Nanobody mutations against a bacterial phage-related protein

The target was a phage-related protein from bacteria: MNWSVETLSEIVDEELSSLPEDMKARFVRIAELIAEHGLPNVGRPYVKHLEGFLWEIRMTGKDGISRALYVTAKPKRVVVVRVFIKKTQKTPRKEIKLALQRAKEIEE

Starting nanobody, numbered sequentially along the chain: EVQLVESGGGLVQPGGSLRLSCAASGFFLTLSRMYWVRQAPGKGLEWVSEISGQGGYTKYPDSVKGRFTISRDNAKNTLYLQMNSLRPEDTAVYYCAKGYAARGSGGGLYRGQGTLVTVSS

Backbone model:
């Protein structure tokens, strides 16, 4: 059973689609690494723990940085619950709260 | 907007093969759990294949296992179902479907219009 990466909902699909092409390409590449090697083997250069069961993937591009916030679900699923562009030094507390709320929608 | 368009159906003899295509738009196929389902005349929907977004996980019911293969082409954003050793009981309208992890109105299955496969002598 291999790990997979998927989006929570159509809203998250729209958030991801709105990113610059280089950031989208980087996200797809990280998802491929997770699927190929397994999430436990894709460490700190690609993923970072945030709070509780919430984690992030960082996608650096020419014009900035975007984040994909995710949780895991069984069996071996990475479920992306929020995607956004980090525009300023704005704290991510609002984004963390939104992501945690969305994570409650996951059907196991 | 999410759109799924199935094609490749037709008339085929028992024992024959057919490849169905599903052109996807409005989302990233490589990040989506995808399905093929079918509906035989006078019957309900039957699940026939599942694939994870990156293709590392596939699943089939016993009725088609070993004969059907789900796959995708990320460059074309297209999902496929290769059907071999076809039998008359495989006659149905075949649909591709997109799943979401969320329950309720933000999730569930979205399917296309379907493509008819008829297996007959």
């Amino acid at each position: 059973m291999n790990w997979s990466v998927e989006t929570l909902s159509e809203i998250v699909d729209e958030e991801l689609s709105s990113l610059p092409e280089d950031m989208k390409a980087r996200f797809v590449r990280i998802a491929e690494l997770i699927a190929e090697h397994g999430l436990p083997n894709v460490g700190r250069p690609y993923v970072k723990h945030l709070e509780g069961f919430l984690w992030e993937i960082r996608m650096t591009g020419k014009d900035g940085i975007s984040r994909a916030l995710y949780v895991t679900a069984k069996p071996k699923r990475v479920v992306v619950v929020r995607v956004f562009i980090k525009k300023t030094q704005k704290t991510p507390r609002k984004e963390i709260k939104l992501a945690l709320q969305r994570a409650k929608e996951i059907e196991e | 907007e999410v759109q799924l368009v199935e094609s490749g159906g037709g008339l085929v003899q028992p024992g024959g093969s057919l490849r169905l295509s599903c052109a996807a738009s409005g989302f990233f196929l490589t990040l989506s759990r995808m399905y093929w389902v079918r509906q035989a005349p006078g019957k309900g929907l039957e699940w026939v294949s599942e694939i994870s977004g990156q293709g590392g996980y596939t699943k089939y019911p016993d009725s088609v296992k070993g004969r059907f293969t789900i796959s995708r082409d990320n460059a074309k954003n297209t999902l496929y179902l290769q059907m071999n050793s076809l039998r008359p009981e495989d006659t149905a309208v075949y649909y591709c479907a997109k799943g979401y992890a969320a329950r309720g109105s933000g999730g569930g299955l979205y399917r296309g219009q379907g493509t008819l496969v008829t297996v007959s002598s």

Every structure and every effect on binding described here was computed, and none was measured.

1. The first variant combined F27P in CDR1 with G56R in CDR2. In the starting design, binder F27 lay against target D13, while G56 only grazed target N2. The pair ranked far worse, and the starting design remained the running best. No reliable pose emerged. Proline may have distorted CDR1, or arginine may have fitted poorly where there had been no side chain, but the two effects could not be separated.

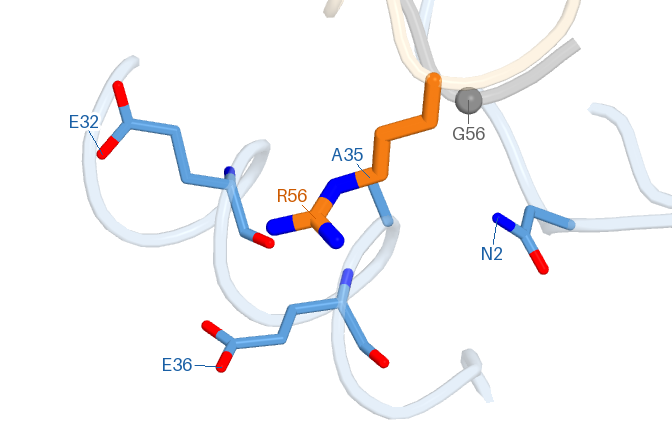
G56R laid onto the earlier design's pose, with the old residue in gray, the new side chain in orange and target N2, E32, A35 and E36 in blue. Here and below, any dashes link polar atoms that lie close in one sampled model; some don't hold up in repeat predictions, and the text doesn't count them.

2. Next came L31F with Q54N. Binder L31 touched target F27 and formed a backbone hydrogen bond with T7; binder Q54 touched target V5 and A35 and hydrogen-bonded to the V5 backbone. The modelled interface deteriorated, and neither mutation was kept. F31 reached target V5, F27, V28 and A31 but lost the T7 bond, while the shorter N54 retained only A35. Either lost hydrogen bond might have outweighed the added nonpolar contact.

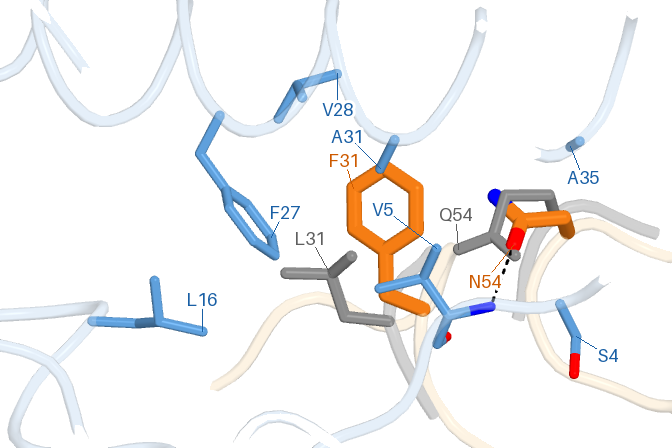
L31F and Q54N with target V5, F27, V28, A31 and A35.

3. R103K changed a CDR3 arginine that rested against target E107 and hydrogen-bonded to the backbones of K104 and E105. The variant ranked about level with the running best and was not adopted. Lysine gave up the K104 bond but kept the backbone pairing with E105 and touched both glutamates. Another long, positive side chain apparently served as well on this acidic stretch.

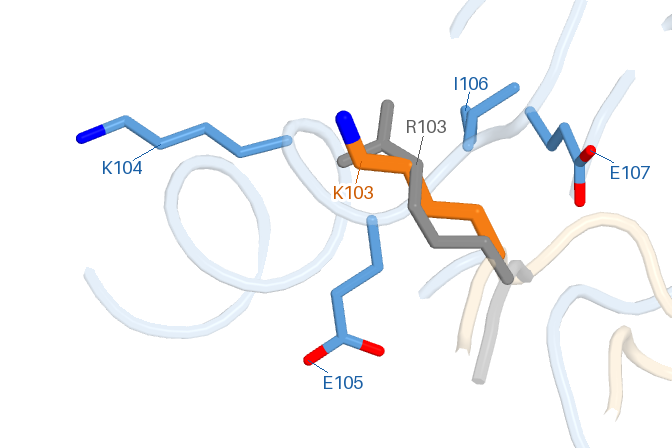
R103K beside target K104, E105, I106 and E107.

4. L31N put a small amide in place of the binder leucine that met target F27 and paired with the T7 backbone. It was predicted to destabilize the complex severely and was dropped. The nanobody could not be placed with confidence, so its new contacts were unknown. Asparagine is close to leucine in size, which suggested that polarity beside the target's aromatic ring was the problem.

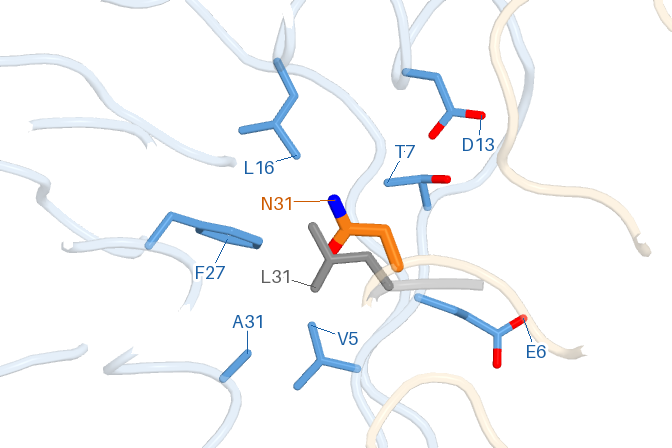
L31N laid onto the earlier pose, near target T7, L16 and F27.

5. With L31R, the same leucine next to target F27 became a long, positively charged residue. The variant ranked far below the running best and was discarded. It yielded no dependable pose. A plausible explanation was the cost of stripping water from a charged group to fit it against a nonpolar surface.

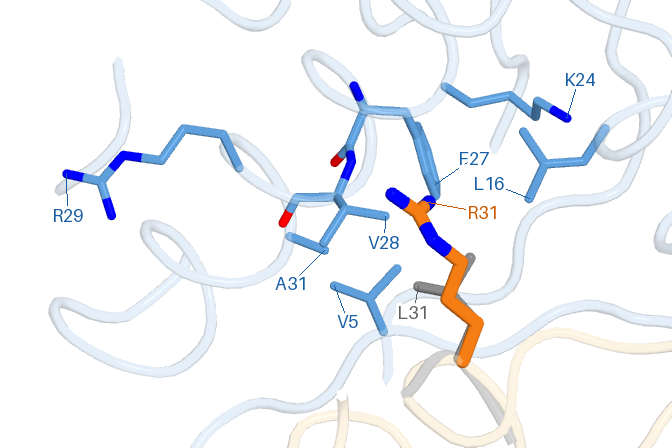
L31R superimposed on the earlier pose, with target L16, K24, F27 and V28.

6. L31D placed a short, negative side chain where the binder leucine had contacted target T7 and F27. This mutation was expected to hurt badly, and leucine stayed. Again there was no trustworthy pose to inspect. Since both charges and a neutral amide had fared poorly, loss of hydrophobic character seemed a better explanation than the sign of the charge.

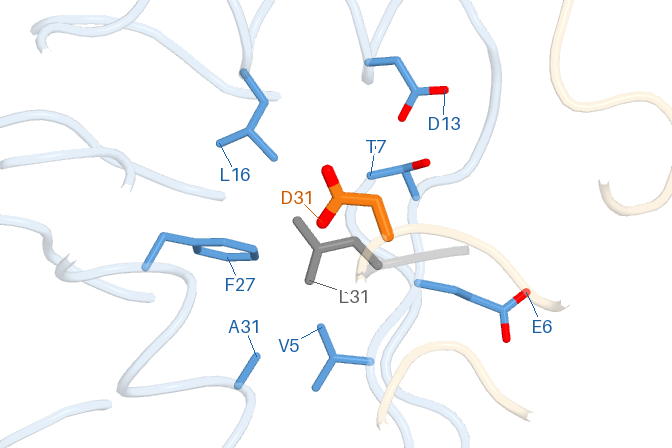
L31D laid onto the earlier pose, among target T7, D13, L16 and F27.

7. Y100S removed a CDR3 ring that lay along target L8, S9 and E10 and hydrogen-bonded to D13. Predicted stability was about the same, so the running best stood. Serine formed a hydrogen bond to the target L8 backbone, while neighbouring binder A101 lost touch with target V79. The new bond may have offset the missing ring contacts.

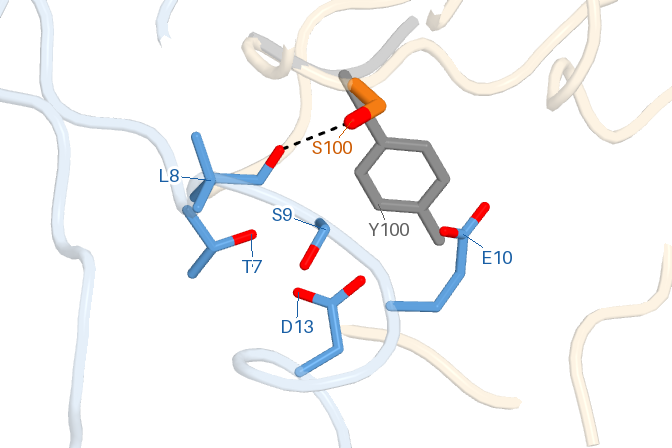
Y100S with target T7, L8, S9, E10 and D13.

8. L31Y exchanged the binder leucine at target F27 and T7 for tyrosine. The modelled interface neither improved nor deteriorated appreciably, and the mutation was not carried forward. Y31 touched target T7, L16 and F27 without the backbone bond, and binder F28 lost its contact with L16. A ring could apparently supply enough nonpolar surface here, so the result of variant 2 could not simply be blamed on aromatic bulk.

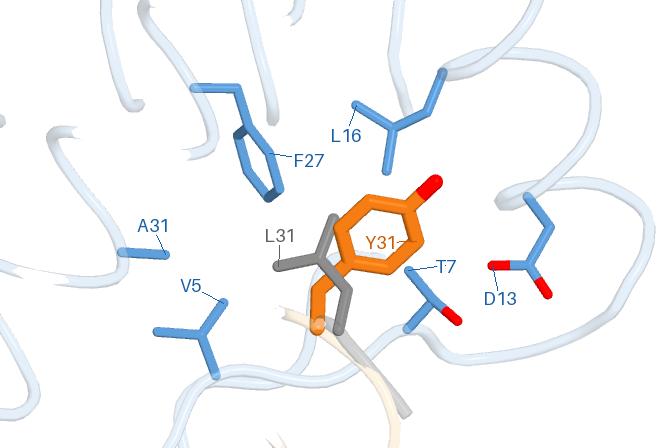
L31Y among target V5, T7, L16, F27 and A31.

9. A101Y enlarged a CDR3 alanine that touched target L8 and V79 and made backbone hydrogen bonds with L8 and E107. It ranked much the same, leaving alanine in place. Tyrosine kept the L8 and V79 interactions, reached target R77 and hydrogen-bonded to E6, but the E107 bond disappeared. Binder R33 also gained contacts with target S4 and E6, and binder G53 bonded to E6. These gains may only have balanced the lost backbone pairing.

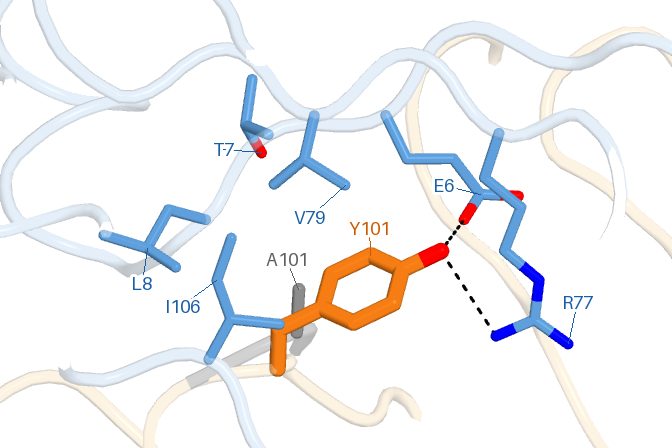
A101Y near target E6, L8, R77 and V79.

10. G107R altered a CDR3 glycine that had no persistent contact with the target. The modelled interface improved, and this variant became the running best. Arginine made no lasting contact either, although binder Y100 now packed against target D13. The contacts did not clearly explain the gain. Reduced loop flexibility or long-range attraction to the acidic site were both possible.

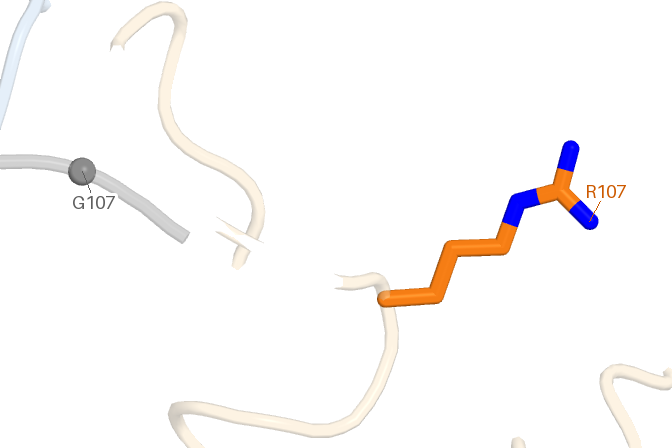
G107R with the old binder laid onto the new pose and no target residue near enough to draw.

11. R103K was then made on the G107R background, where binder R103 touched target E107 and hydrogen-bonded to the backbones of E105 and I106. It was expected neither to help nor to hurt, and arginine was retained. Lysine preserved the E105 bond and lay against all three residues. As before, the backbone pairing seemed to matter more than which basic side chain was present.

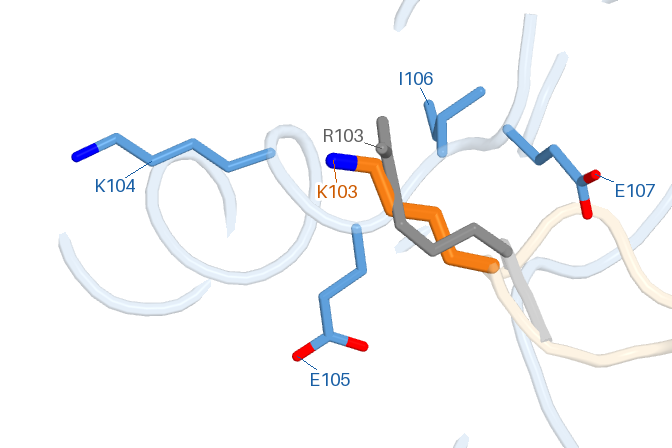
R103K alongside target K104 through E107.

12. G56H added an imidazole ring at the CDR2 glycine that only brushed target N2. The ranking was essentially unchanged, as was the running best. Histidine settled against target N2 and A35, apparently to little benefit. Position 56 could therefore accept a side chain, though that did not establish which mutation had caused the decline in variant 1.

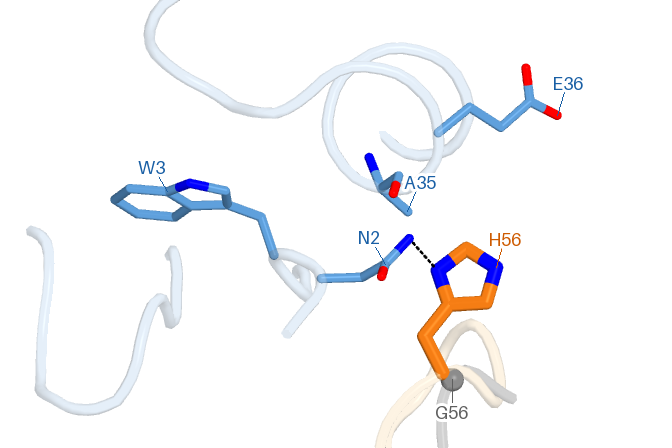
G56H with target N2, W3, A35 and E36.

13. T30I and L109F arrived together. Binder T30 made only marginal contact with target V28, and binder L109 had no regular partner on the target. The pair was predicted to stabilize the complex and joined G107R in the running best. I30 packed against V28 and E32 on a target helix, plausibly helped by its larger nonpolar surface. F109 made no consistent contact, but adjacent binder Y110 gained a hydrogen bond to target E10. Either mutation, or both, could have been responsible.

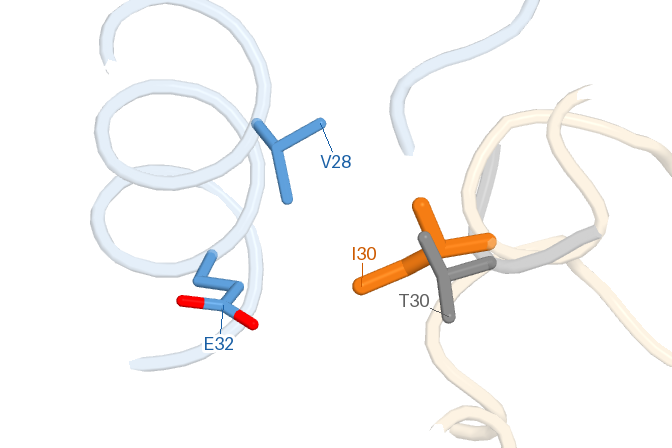
T30I beside target V28 and E32.

14. F28L replaced the CDR1 phenylalanine that lay against target L16, S17 and K24. This variant ranked on a par with the running best and was set aside. Leucine only skimmed L16 and K24. Losing that much contact at no clear cost suggested that the aromatic ring was not essential.

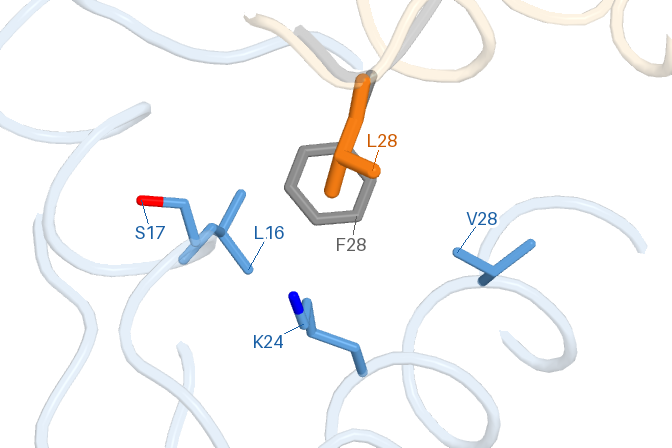
F28L facing target L16, S17, K24 and V28.

15. G106R introduced arginine at another CDR3 glycine without a steady target partner. Predicted stability hardly moved, and glycine stayed. R106 reached target E107, but no salt bridge appeared. Bringing extra positive charge near an acidic residue was apparently not enough by itself.

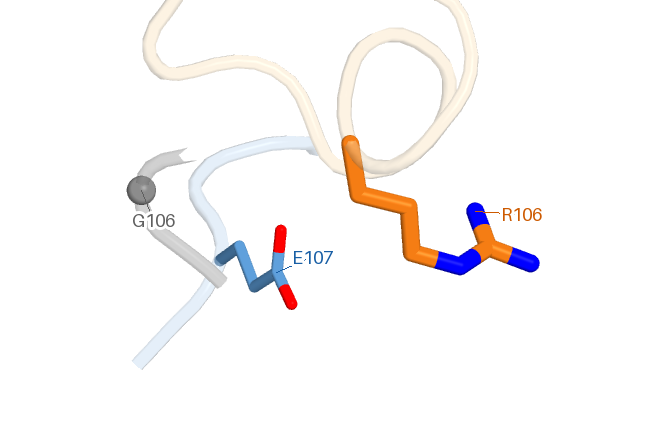
G106R and target E107, with the old binder laid onto the new pose.

16. L31Q substituted glutamine for the binder leucine, which in the running best rested on target F27. The modelled interface deteriorated sharply, and the mutation was rejected. Yet Q31 touched target T7 and F27, paired with the T7 backbone and hydrogen-bonded to D13. Elsewhere some contacts formed, while binder F28, R33 and Q54 lost interactions with target S17, S4 and V5, respectively. The new hydrogen bonds probably could not repay the cost of an amide in a nonpolar site, consistent with the asparagine result.

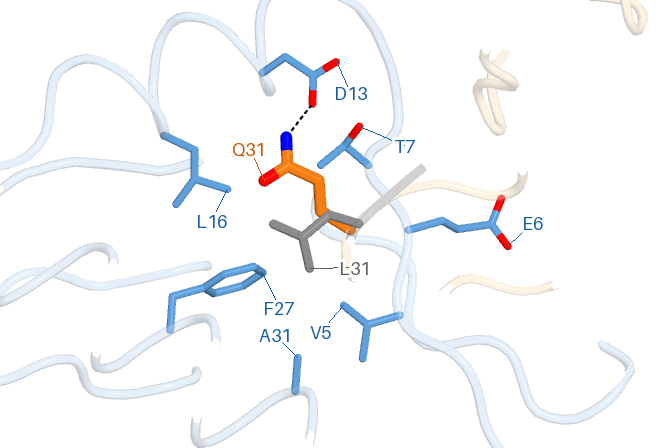
L31Q among target V5, T7, D13, L16 and F27.

17. F28M swapped the binder ring on target L16, S17 and K24 for a flexible thioether chain. The variant ranked better and became the running best. Methionine packed against L16 and K24 while giving up S17. Its unbranched chain may have fitted the leucine and the aliphatic part of the lysine more comfortably than a rigid ring, while reaching farther than L28 had.

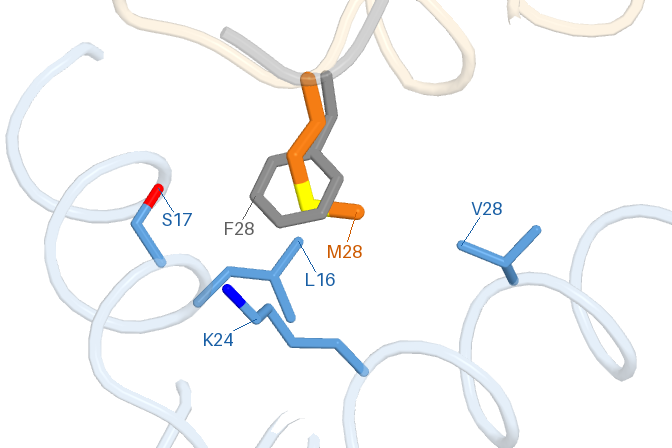
F28M facing target L16, S17, K24 and V28.

18. G55R changed a CDR2 glycine that had no sustained target contact. It was expected to hurt and was not kept. Arginine touched target A35, and binder V2 and G26 gained contacts with target E10 and S17, respectively. However, the hydrogen bonds from binder R33 to target S4 and from binder Y110 to target E10 were lost. Such scattered changes suggested that the nanobody had shifted into a less favorable position.

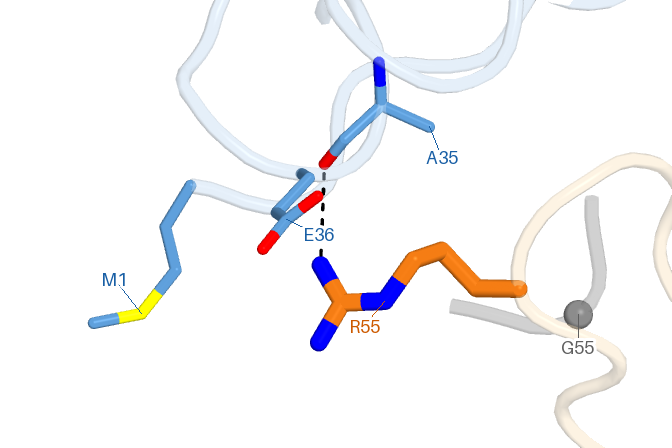
G55R near target M1, A35 and E36.

The best design overall was variant 17, which carried F28M, T30I, G107R and L109F. It ranked far better than the start, and its interface was predicted with confidence.

Final sequence: EVQLVESGGGLVQPGGSLRLSCAASGFMLILSRMYWVRQAPGKGLEWVSEISGQGGYTKYPDSVKGRFTISRDNAKNTLYLQMNSLRPEDTAVYYCAKGYAARGSGRGFYRGQGTLVTVSS

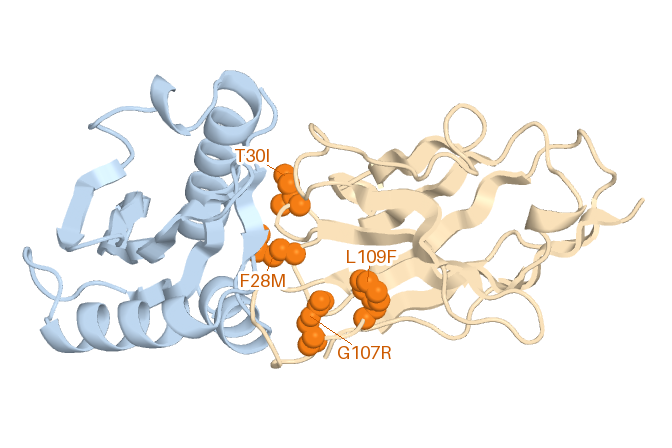
The whole final complex, with the target in pale blue, the binder in pale orange and the side chains of F28M, T30I, G107R and L109F as orange spheres.

For this target, the predictions favored a hydrophobic CDR1 against the helices. Binder position 31, beside target L16 and F27, was the most clearly sensitive: leucine suited it and tyrosine was tolerated. Methionine was preferred at binder position 28, against target L16 and K24. Isoleucine at position 30 fitted target V28 and E32, although its predicted benefit was seen only together with L109F.

In CDR3, the favored design used the backbone of binder residues 101 to 103 to pair with target L8, E105 and E107, and the side chains tried at 100, 101 and 103 made little difference. Arginine was preferred to glycine at binder position 107 despite having no steady contact. Around these sat salt bridges from binder R33 and K98 to target E6 and D13, and hydrogen bonds from binder Q54 and Y110 to target V5 and E10. These looked worth preserving, though none of those binder residues was mutated alone.

The predictions argued most strongly against charged or amide side chains at binder position 31. They also disfavored G55R and the pairs F27P with G56R and L31F with Q54N. Added contacts alone were a poor guide to predicted binding, which appeared to depend more on matching each side chain to the chemistry of the surface it met.